Q: The target is a MarR family winged helix-turn-helix transcriptional regulator from Siminovitchia.

Target sequence: MLTEYIKHVKELHQAEENCNMLIVDEYKPLMKYDLTSKQEFLLKIVRKYNDLTVKELAENMKVTSSAVSQIASKLEKEKYIKRSINPANRREIIVSLDEKGKDYFREMDNIELKIIKEYYSKLSLEEIITLKNITVKLEKVMTGNL

Starting minibinder: MKKEILREMLEVARRMARRQPLALALVALEIERFVDNFDVDDEDISLEDQANMIVEYQKFQAEEHSPPRDPRIAAAMEELEALLERFRRL

Folding the sequences together gives this model.
């Protein structure tokens, strides 16, 4: 019986690894944006909260305003972000996504939808729900929360 | 010495990515790319800001994706916090 578990678990892990490699391959087109990790993180914060000041960006990233200004300067030059006057408070300058930043996230969203459409939708809804339930059950076993 | 700690923090983050379940393959990919594209030699960003950013990126991803309750991921997050504290004491 243990030999059967070993066989099937190894086959499961190999299939999972192959699926992960295919998913990673689908995101290859994003490499054309050539973003550093610091730049990409700043973009994600701007995308999530919209219309943030440099101070608010620094607070969300837990870094100095100087670090934000350094990262933002290059992103603004390349049109990933833009600065504008806050219409609700004319003394505030806010940071928002510019055309290239919008393109980046639109392409990312489209890849995510492509993955669901090309791979997960080929399974029945019952199959997806079963996979979820089995995975949740395994999580409970591994964390001791049966 | 401080850069060595940053590299250790990035390796802990990479281990967190590899422990993500299949259902969170995107999270794993994003963390792997964050680690691969993180330039510790960036002269414009202080080492302290870089260390904080590594920890905050992992917290951001956890908040965005309802992180798994895997004890090994939780232990890795504790390891990151310990490395940040060690970094600060140098």
């Amino acid at each position: 019986m243990l030999t059967e578990y070993i066989k099937h678990v190894k086959e499961l892990h190999q299939a999972e690894e192959n699926c992960n490699m295919l998913i990673v391959d689908e995101y290859k087109p994003l490499m054309k944006y050539d973003l550093t990790s610091k730049q990409e993180f700043l973009l994600k914060i701007v995308r999530k909260y919209n219309d943030l000041t440099v101070k608010e960006l620094a607070e969300n990233m837990k870094v100095t305003s100087s670090a934000v200004s350094q990262i933002a300067s290059k992103l603004e030059k390349e049109k990933y972000i833009k600065r504008s006057i806050n219409p609700a408070n004319r003394r505030e300058i806010i940071v928002s996504l510019d055309e290239k930043g919008k393109d980046y996230f639109r392409e990312m969203d489209n890849i995510e939808l492509k993955i669901i459409k090309e791979y997960y939708s080929k399974l029945s809804l019952e199959e997806i729900i079963t996979l979820k339930n089995i995975t949740v059950k395994l999580e409970k076993v591994m964390t001791g929360n049966l | 010495m401080k850069k060595e700690i940053l590299r250790e923090m990035l390796e802990v983050a990479r281990r967190m990515a590899r422990r993500q379940p299949l259902a969170l393959a995107l999270v794993a990919l994003e963390i792997e790319r964050f680690v691969d594209n993180f330039d510790v030699d960036d002269e414009d960003i202080s080492l302290e800001d870089q260390a904080n950013m590594i920890v905050e990126y992992q917290k951001f991803q956890a908040e965005e994706h309802s992180p798994p309750r895997d004890p090994r991921i939780a232990a890795a997050m504790e390891e990151l916090e310990a490395l940040l504290e060690r970094f600060r004491r140098l």

A: All structures and binding effects here are computed, not measured.

Q: In binder helix 3, N52 hydrogen-bonds to target K62's backbone and Y57 rests on target F41. Does the N52Y, Y57F mutant gain or lose affinity?

A: It is predicted to lose affinity. Binder F57 keeps target F41 and adds K44, but the bulky Y52 only grazes target K62. The missing hydrogen bond may be the cost, though the paired edits cannot be separated. The start remains the working design.

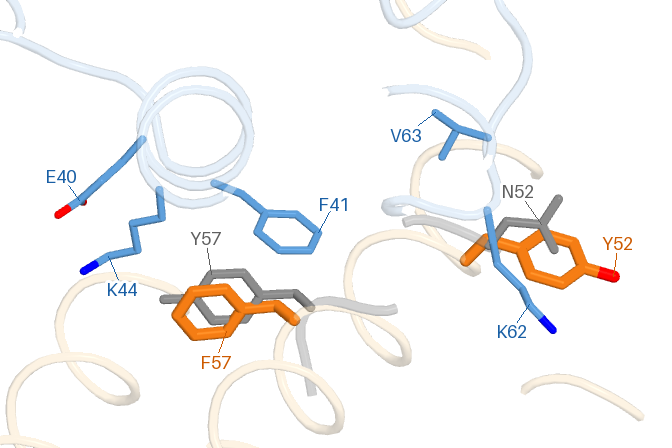
Y57F and N52Y near target F41, K44 and K62, with old side chains gray, new ones orange and target residues blue. The close-ups each come from a single predicted structure, whose polar contacts are dashed; the text counts only contacts that most of the models share.

Q: Binder L29, in helix 2, touches target V24 and Y27; D49 hydrogen-bonds to target T64's side chain and backbone. What happens with L29E and D49Q?

A: Predicted binding decreases. Binder E29 keeps both neighbors but brings charge to a hydrophobic patch, while the longer Q49 loses the backbone bond and target A67. Either could hurt.

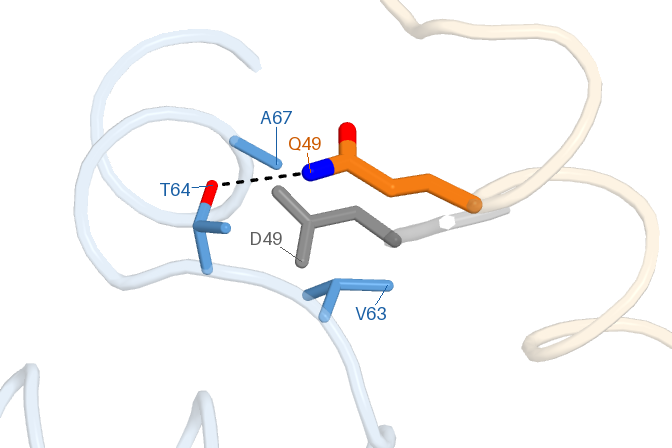
D49Q beside target V63, T64 and A67.

Q: Binder E56 lies against target F41, M61 and K62. How would you classify binding with E56Q and Y57D?

A: Decreased, in the prediction. Both positions keep their partners, so contacts explain little. A small, charged aspartate may cover target F41 less well than tyrosine.

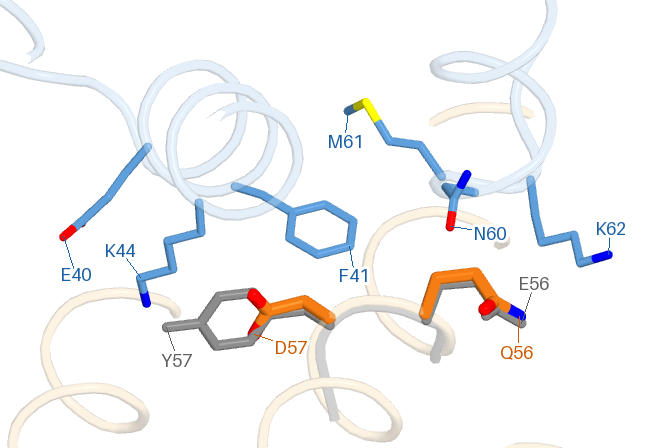
E56Q and Y57D near target F41, M61 and K62.

Q: In the binder's loops, L22 touches target E16 and D44 touches target Q70. Is affinity gained or lost with L22V and D44N?

A: Predicted affinity is gained, and this mutant becomes the working design. Binder N44 keeps target Q70, while V22 meets target C19 and makes backbone hydrogen bonds to E16 and Y120. Binder R18 and Q20 also form backbone bonds to target N20. The shorter valine may let the loop settle closer, though neither edit appears alone.

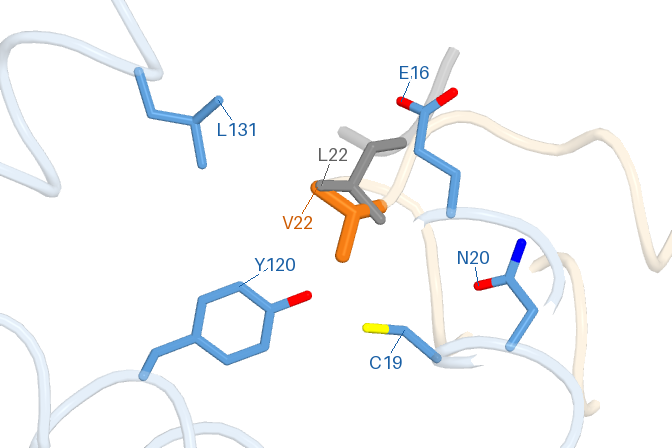
L22V among target E16, C19, N20 and Y120.

Q: Binder P21, in that loop, skims target E16 and N20. What does P21M do together with E56Q, on target F41?

A: Modelled binding decreases sharply. Binder M21 reaches target T135 and Q56 adds a hydrogen bond to target N60's backbone, but new contacts guarantee nothing. Losing proline's rigidity or glutamate's charge may matter more.

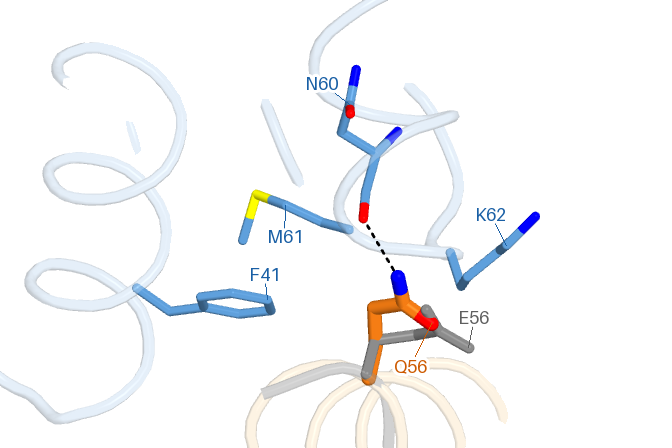
E56Q beside target F41, N60, M61 and K62.

Q: Binder V22 bonds to target E16 and Y120, and E56 spans target F41, M61 and K62. How do V22T and E56Y classify?

A: As a large predicted decrease. The pose shifts, binder T22 loses its backbone bonds, the nearby bonds to target N20 vanish, and Y56 leaves target M61. Threonine is valine's size, so its polarity may be unwelcome, but the tyrosine's bulk could also be responsible.

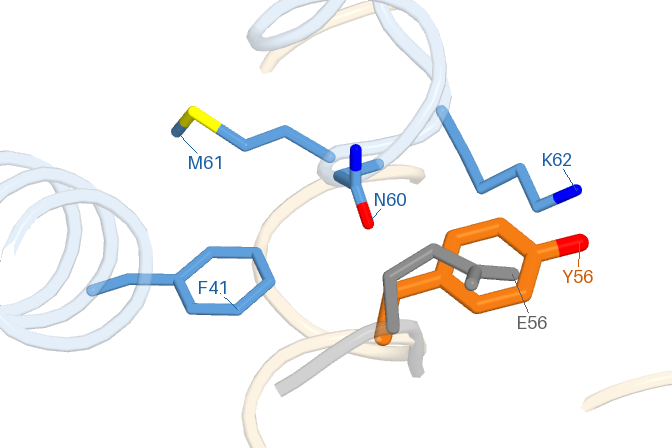
E56Y near target F41, M61 and K62.

Q: Binder F34 and F38, around the end of helix 2, both press on target S37 and make backbone bonds to it. Do F34I and F38Y gain or lose affinity?

A: They are predicted to lose a great deal. Binder I34 keeps its bond but not its packing, Y38 does the reverse, and the binder shifts, losing the bonds to target N20. The phenylalanines probably help seat this segment.

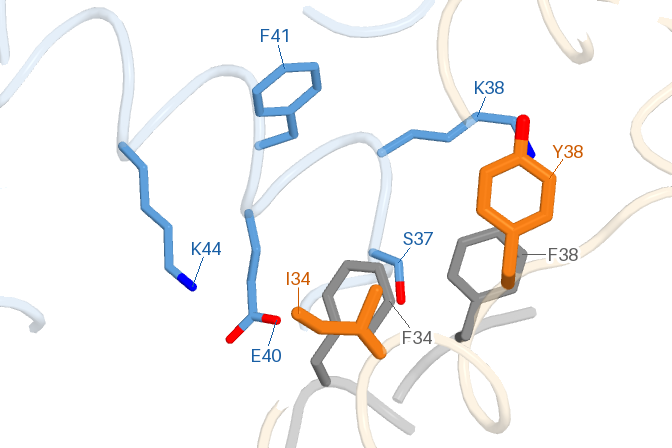
F38Y and F34I around target S37 and K38.

Q: Binder A23, in a loop, grazes target Y120; M53, in helix 3, nestles among target K38, F41, M61 and V63. What happens with A23S and M53I?

A: Predicted binding falls steeply, and no reliable complex emerges. Isoleucine branches near the backbone and may not fit a pocket that flexible methionine fills, although this mutant alone cannot assign blame.

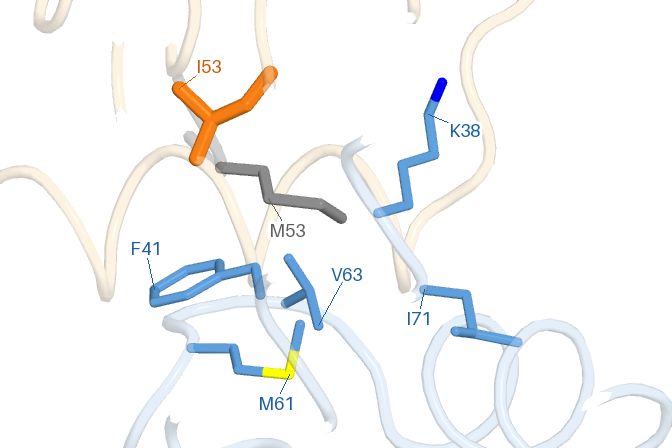
M53I, laid onto the earlier design's pose, among target K38, F41, M61 and V63.

Q: Binder E32 touches target V24, and loop residue R69 touches target M142 and T143. Increased, decreased or unchanged with E32D and R69A?

A: Essentially unchanged in the model, so the working design stays. Binder D32 adds a salt bridge to target K28, while A69 keeps only target M142. Either both side chains matter little or their effects cancel.

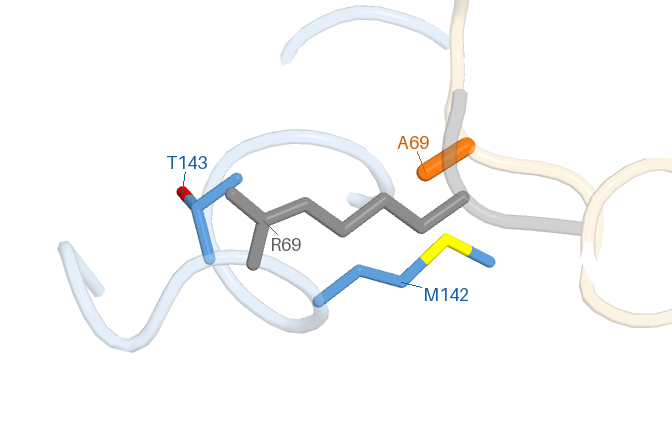
R69A near target M142 and T143.

Q: Binder D49 bonds to target T64, and E56 lies by target K62. Is affinity gained or lost with D49Y and E56M?

A: Much is predicted to be lost, with no trustworthy placement of the binder. Tyrosine probably cannot reproduce aspartate's short-range hydrogen bonds, and both edits strip negative charge from helix 3.

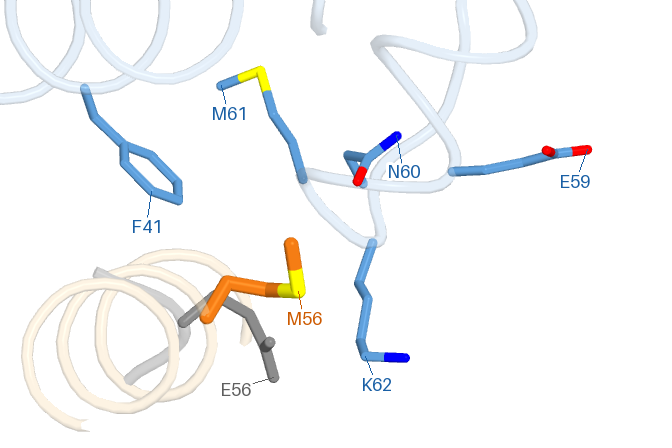
E56M near target F41, M61 and K62.

Q: Binder L26, in helix 2, touches target E112, and A23 skims target Y120. What happens with A23S and L26F?

A: Predicted binding increases, making this the working design. Binder S23 still only skims target Y120, but F26 reaches target M31, M108, I111, E112 and I115. The ring probably fills a largely hydrophobic pocket that leucine left open. Since A23S is tolerated here, M53I looks the likelier cause of their joint loss.

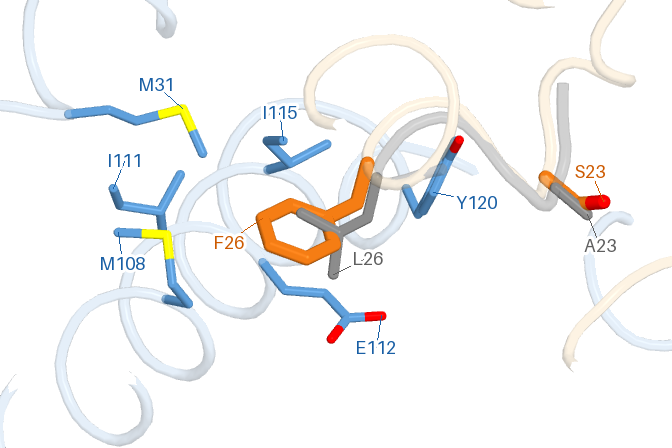
L26F and A23S near target M31, M108, I111, I115 and Y120.

Q: In binder helix 2, A25 sits on target I23 and E32 on target V24. How would you classify A25G with E32Q?

A: Predicted binding is about unchanged, and the edits are not kept. Binder G25 only brushes target I23, while Q32 retains target V24. The alanine's small contact seems dispensable.

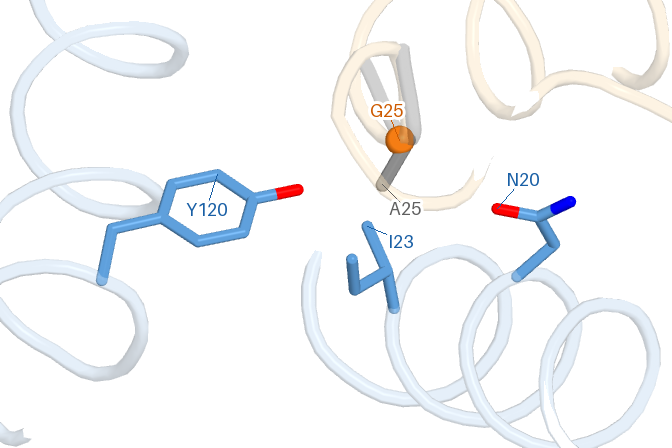
A25G near target N20, I23 and Y120.

Q: Binder E30 forms a salt bridge with target K44 but lies near target E40; M53 fills the pocket by target F41. Do E30Q and M53I gain or lose affinity?

A: They lose heavily in the prediction, which finds no dependable pose. Both mutants containing M53I end this way, pointing to the methionine's shape and leaving the effect of neutralizing binder E30 unknown.

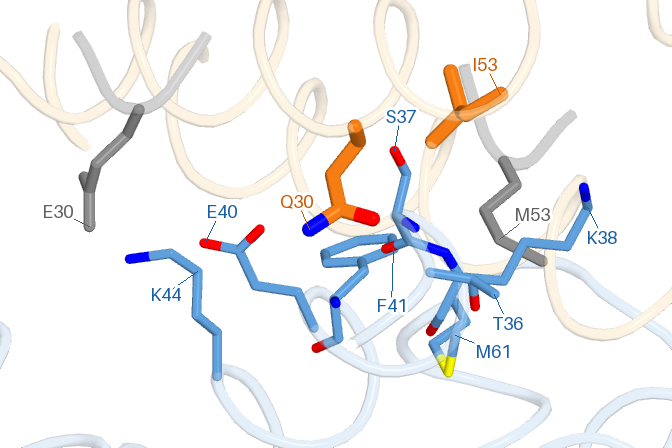
M53I and E30Q, laid onto the earlier design's pose, near target E40, F41, K44 and M61.

Q: Binder F26 occupies the pocket by target M108, and loop residue P68 touches target T143. What happens with F26L and P68E?

A: Expected binding decreases. Binder L26 again touches only target E112, supporting the ring's value. However, binder E68 lands near the like-charged target E139, so repulsion may contribute.

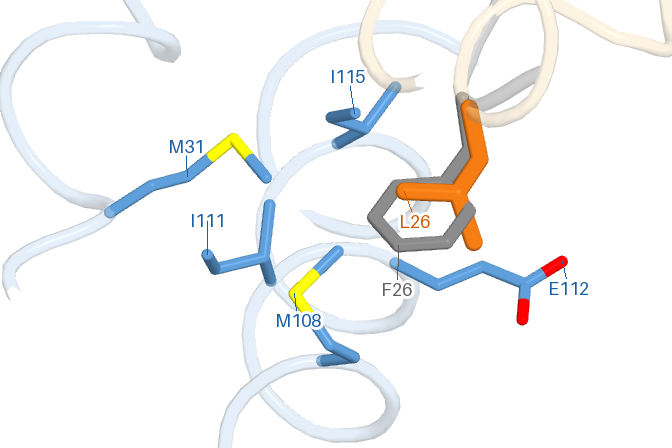
F26L beside target M31, M108, I111, E112 and I115.

Q: Binder R19, in helix 1, has no stable partner, and E32 touches target V24. How do R19S and E32Q classify?

A: As roughly unchanged in the model, so the working design stands. Binder S19 grazes target E17 and N20, and Q32 keeps target V24. With aspartate also tolerated, binder position 32 seems undemanding.

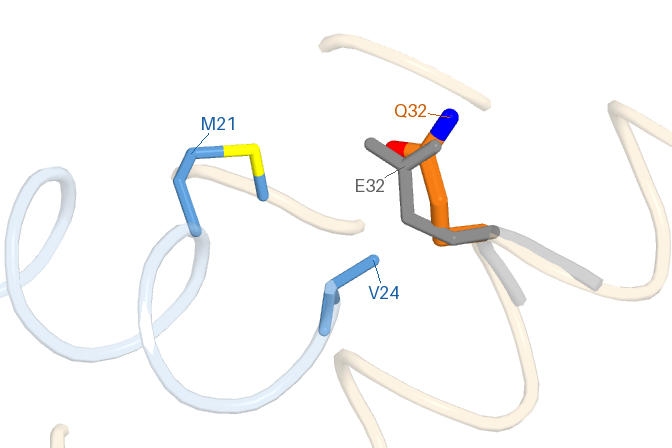
E32Q near target M21 and V24.

Q: In binder helix 2, D36 forms a salt bridge with target K28, and N37 makes backbone bonds with target S37. Is affinity gained or lost with D36E and N37S?

A: A large loss is predicted. Binder E36 finds no lasting partner, and the new serine bonds to target S37 without the backbone pairing. Distant bonds to target E16 and N20 also go, suggesting that local geometry here affects how the whole binder sits.

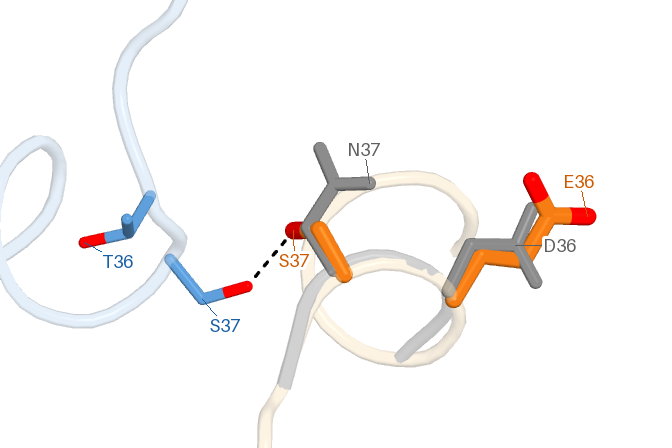
N37S and D36E near target T36 and S37, with the old binder laid onto the new pose.

Q: Binder F26 sits in its hydrophobic pocket, and Y57 covers target F41 and K44. What happens with F26Y and Y57D?

A: Predicted binding drops sharply. Binder Y26 leaves the pocket for target Y27, perhaps because its hydroxyl is costly to bury. Binder D57 gains a salt bridge to target K44, yet both mutants carrying it fare worse.

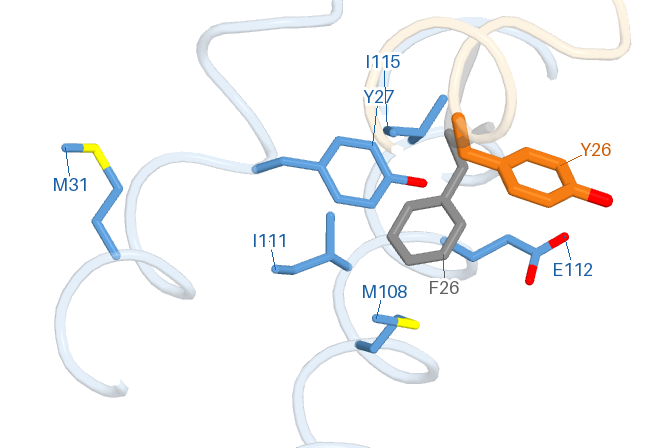
F26Y near target Y27, M31, M108, I111 and I115.

Q: Binder R33, in helix 2, touches target M31, forms a salt bridge with E40 and hydrogen-bonds to Y104; binder N44 grazes target Q70. How do R33L and N44E classify?

A: As strongly decreased, by prediction. Leucine can make neither polar bond and only skims target S37. That probably outweighs binder E44's new salt bridge to target K74.

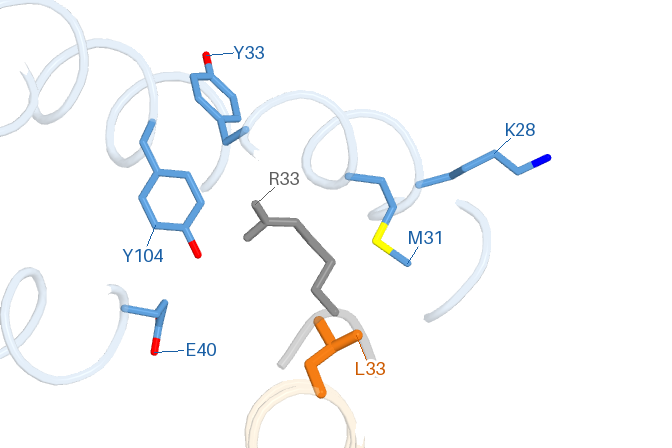
R33L near target M31, E40 and Y104.

Q: Which design is best overall?

A: The working design carrying L22V, D44N, A23S and L26F. It is predicted to bind far better than the start, with a confidently modelled interface.

Final sequence: MKKEILREMLEVARRMARRQPVSLAFVALEIERFVDNFDVDDENISLEDQANMIVEYQKFQAEEHSPPRDPRIAAAMEELEALLERFRRL

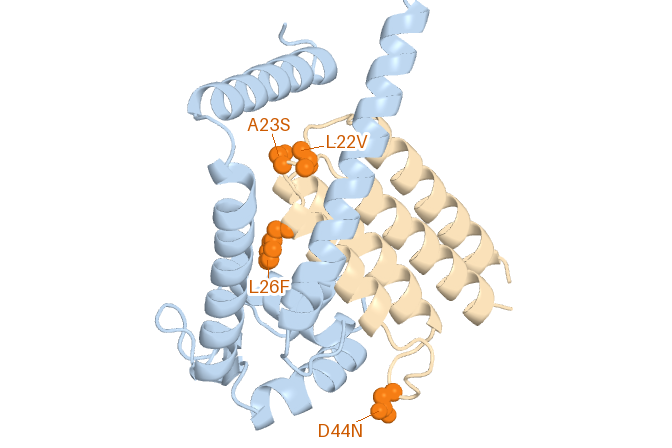
The final complex, with the target pale blue, the binder pale orange and side chains that differ from the start as orange spheres.

Q: What does this target want from a binder?

A: The predictions favor two well-filled hydrophobic pockets: phenylalanine at binder position 26 against target M31, M108, I111 and I115, and methionine at 53 among target F41, M61 and V63. They also favor valine at binder 22, with its loop making backbone bonds to target E16, N20 and Y120.

Around these, they favor keeping binder R33 for target E40 and Y104, D36 for target K28, F34, N37 and F38 around target S37, and the short polar D49 and N52 for target T64 and K62. Binder P21, L29, E56 and Y57 also look worth keeping, while positions 19, 25, 32 and 69 appear tolerant.

The changes to avoid appear to be a hydroxyl or smaller side chain at binder 26, branching at 53, negative charge at 29 or 57, and bulky replacements for short hydrogen-bonding residues. Because edits come in pairs, these preferences are inferences, but a new salt bridge repeatedly fails to improve predicted binding when an existing fit is disturbed.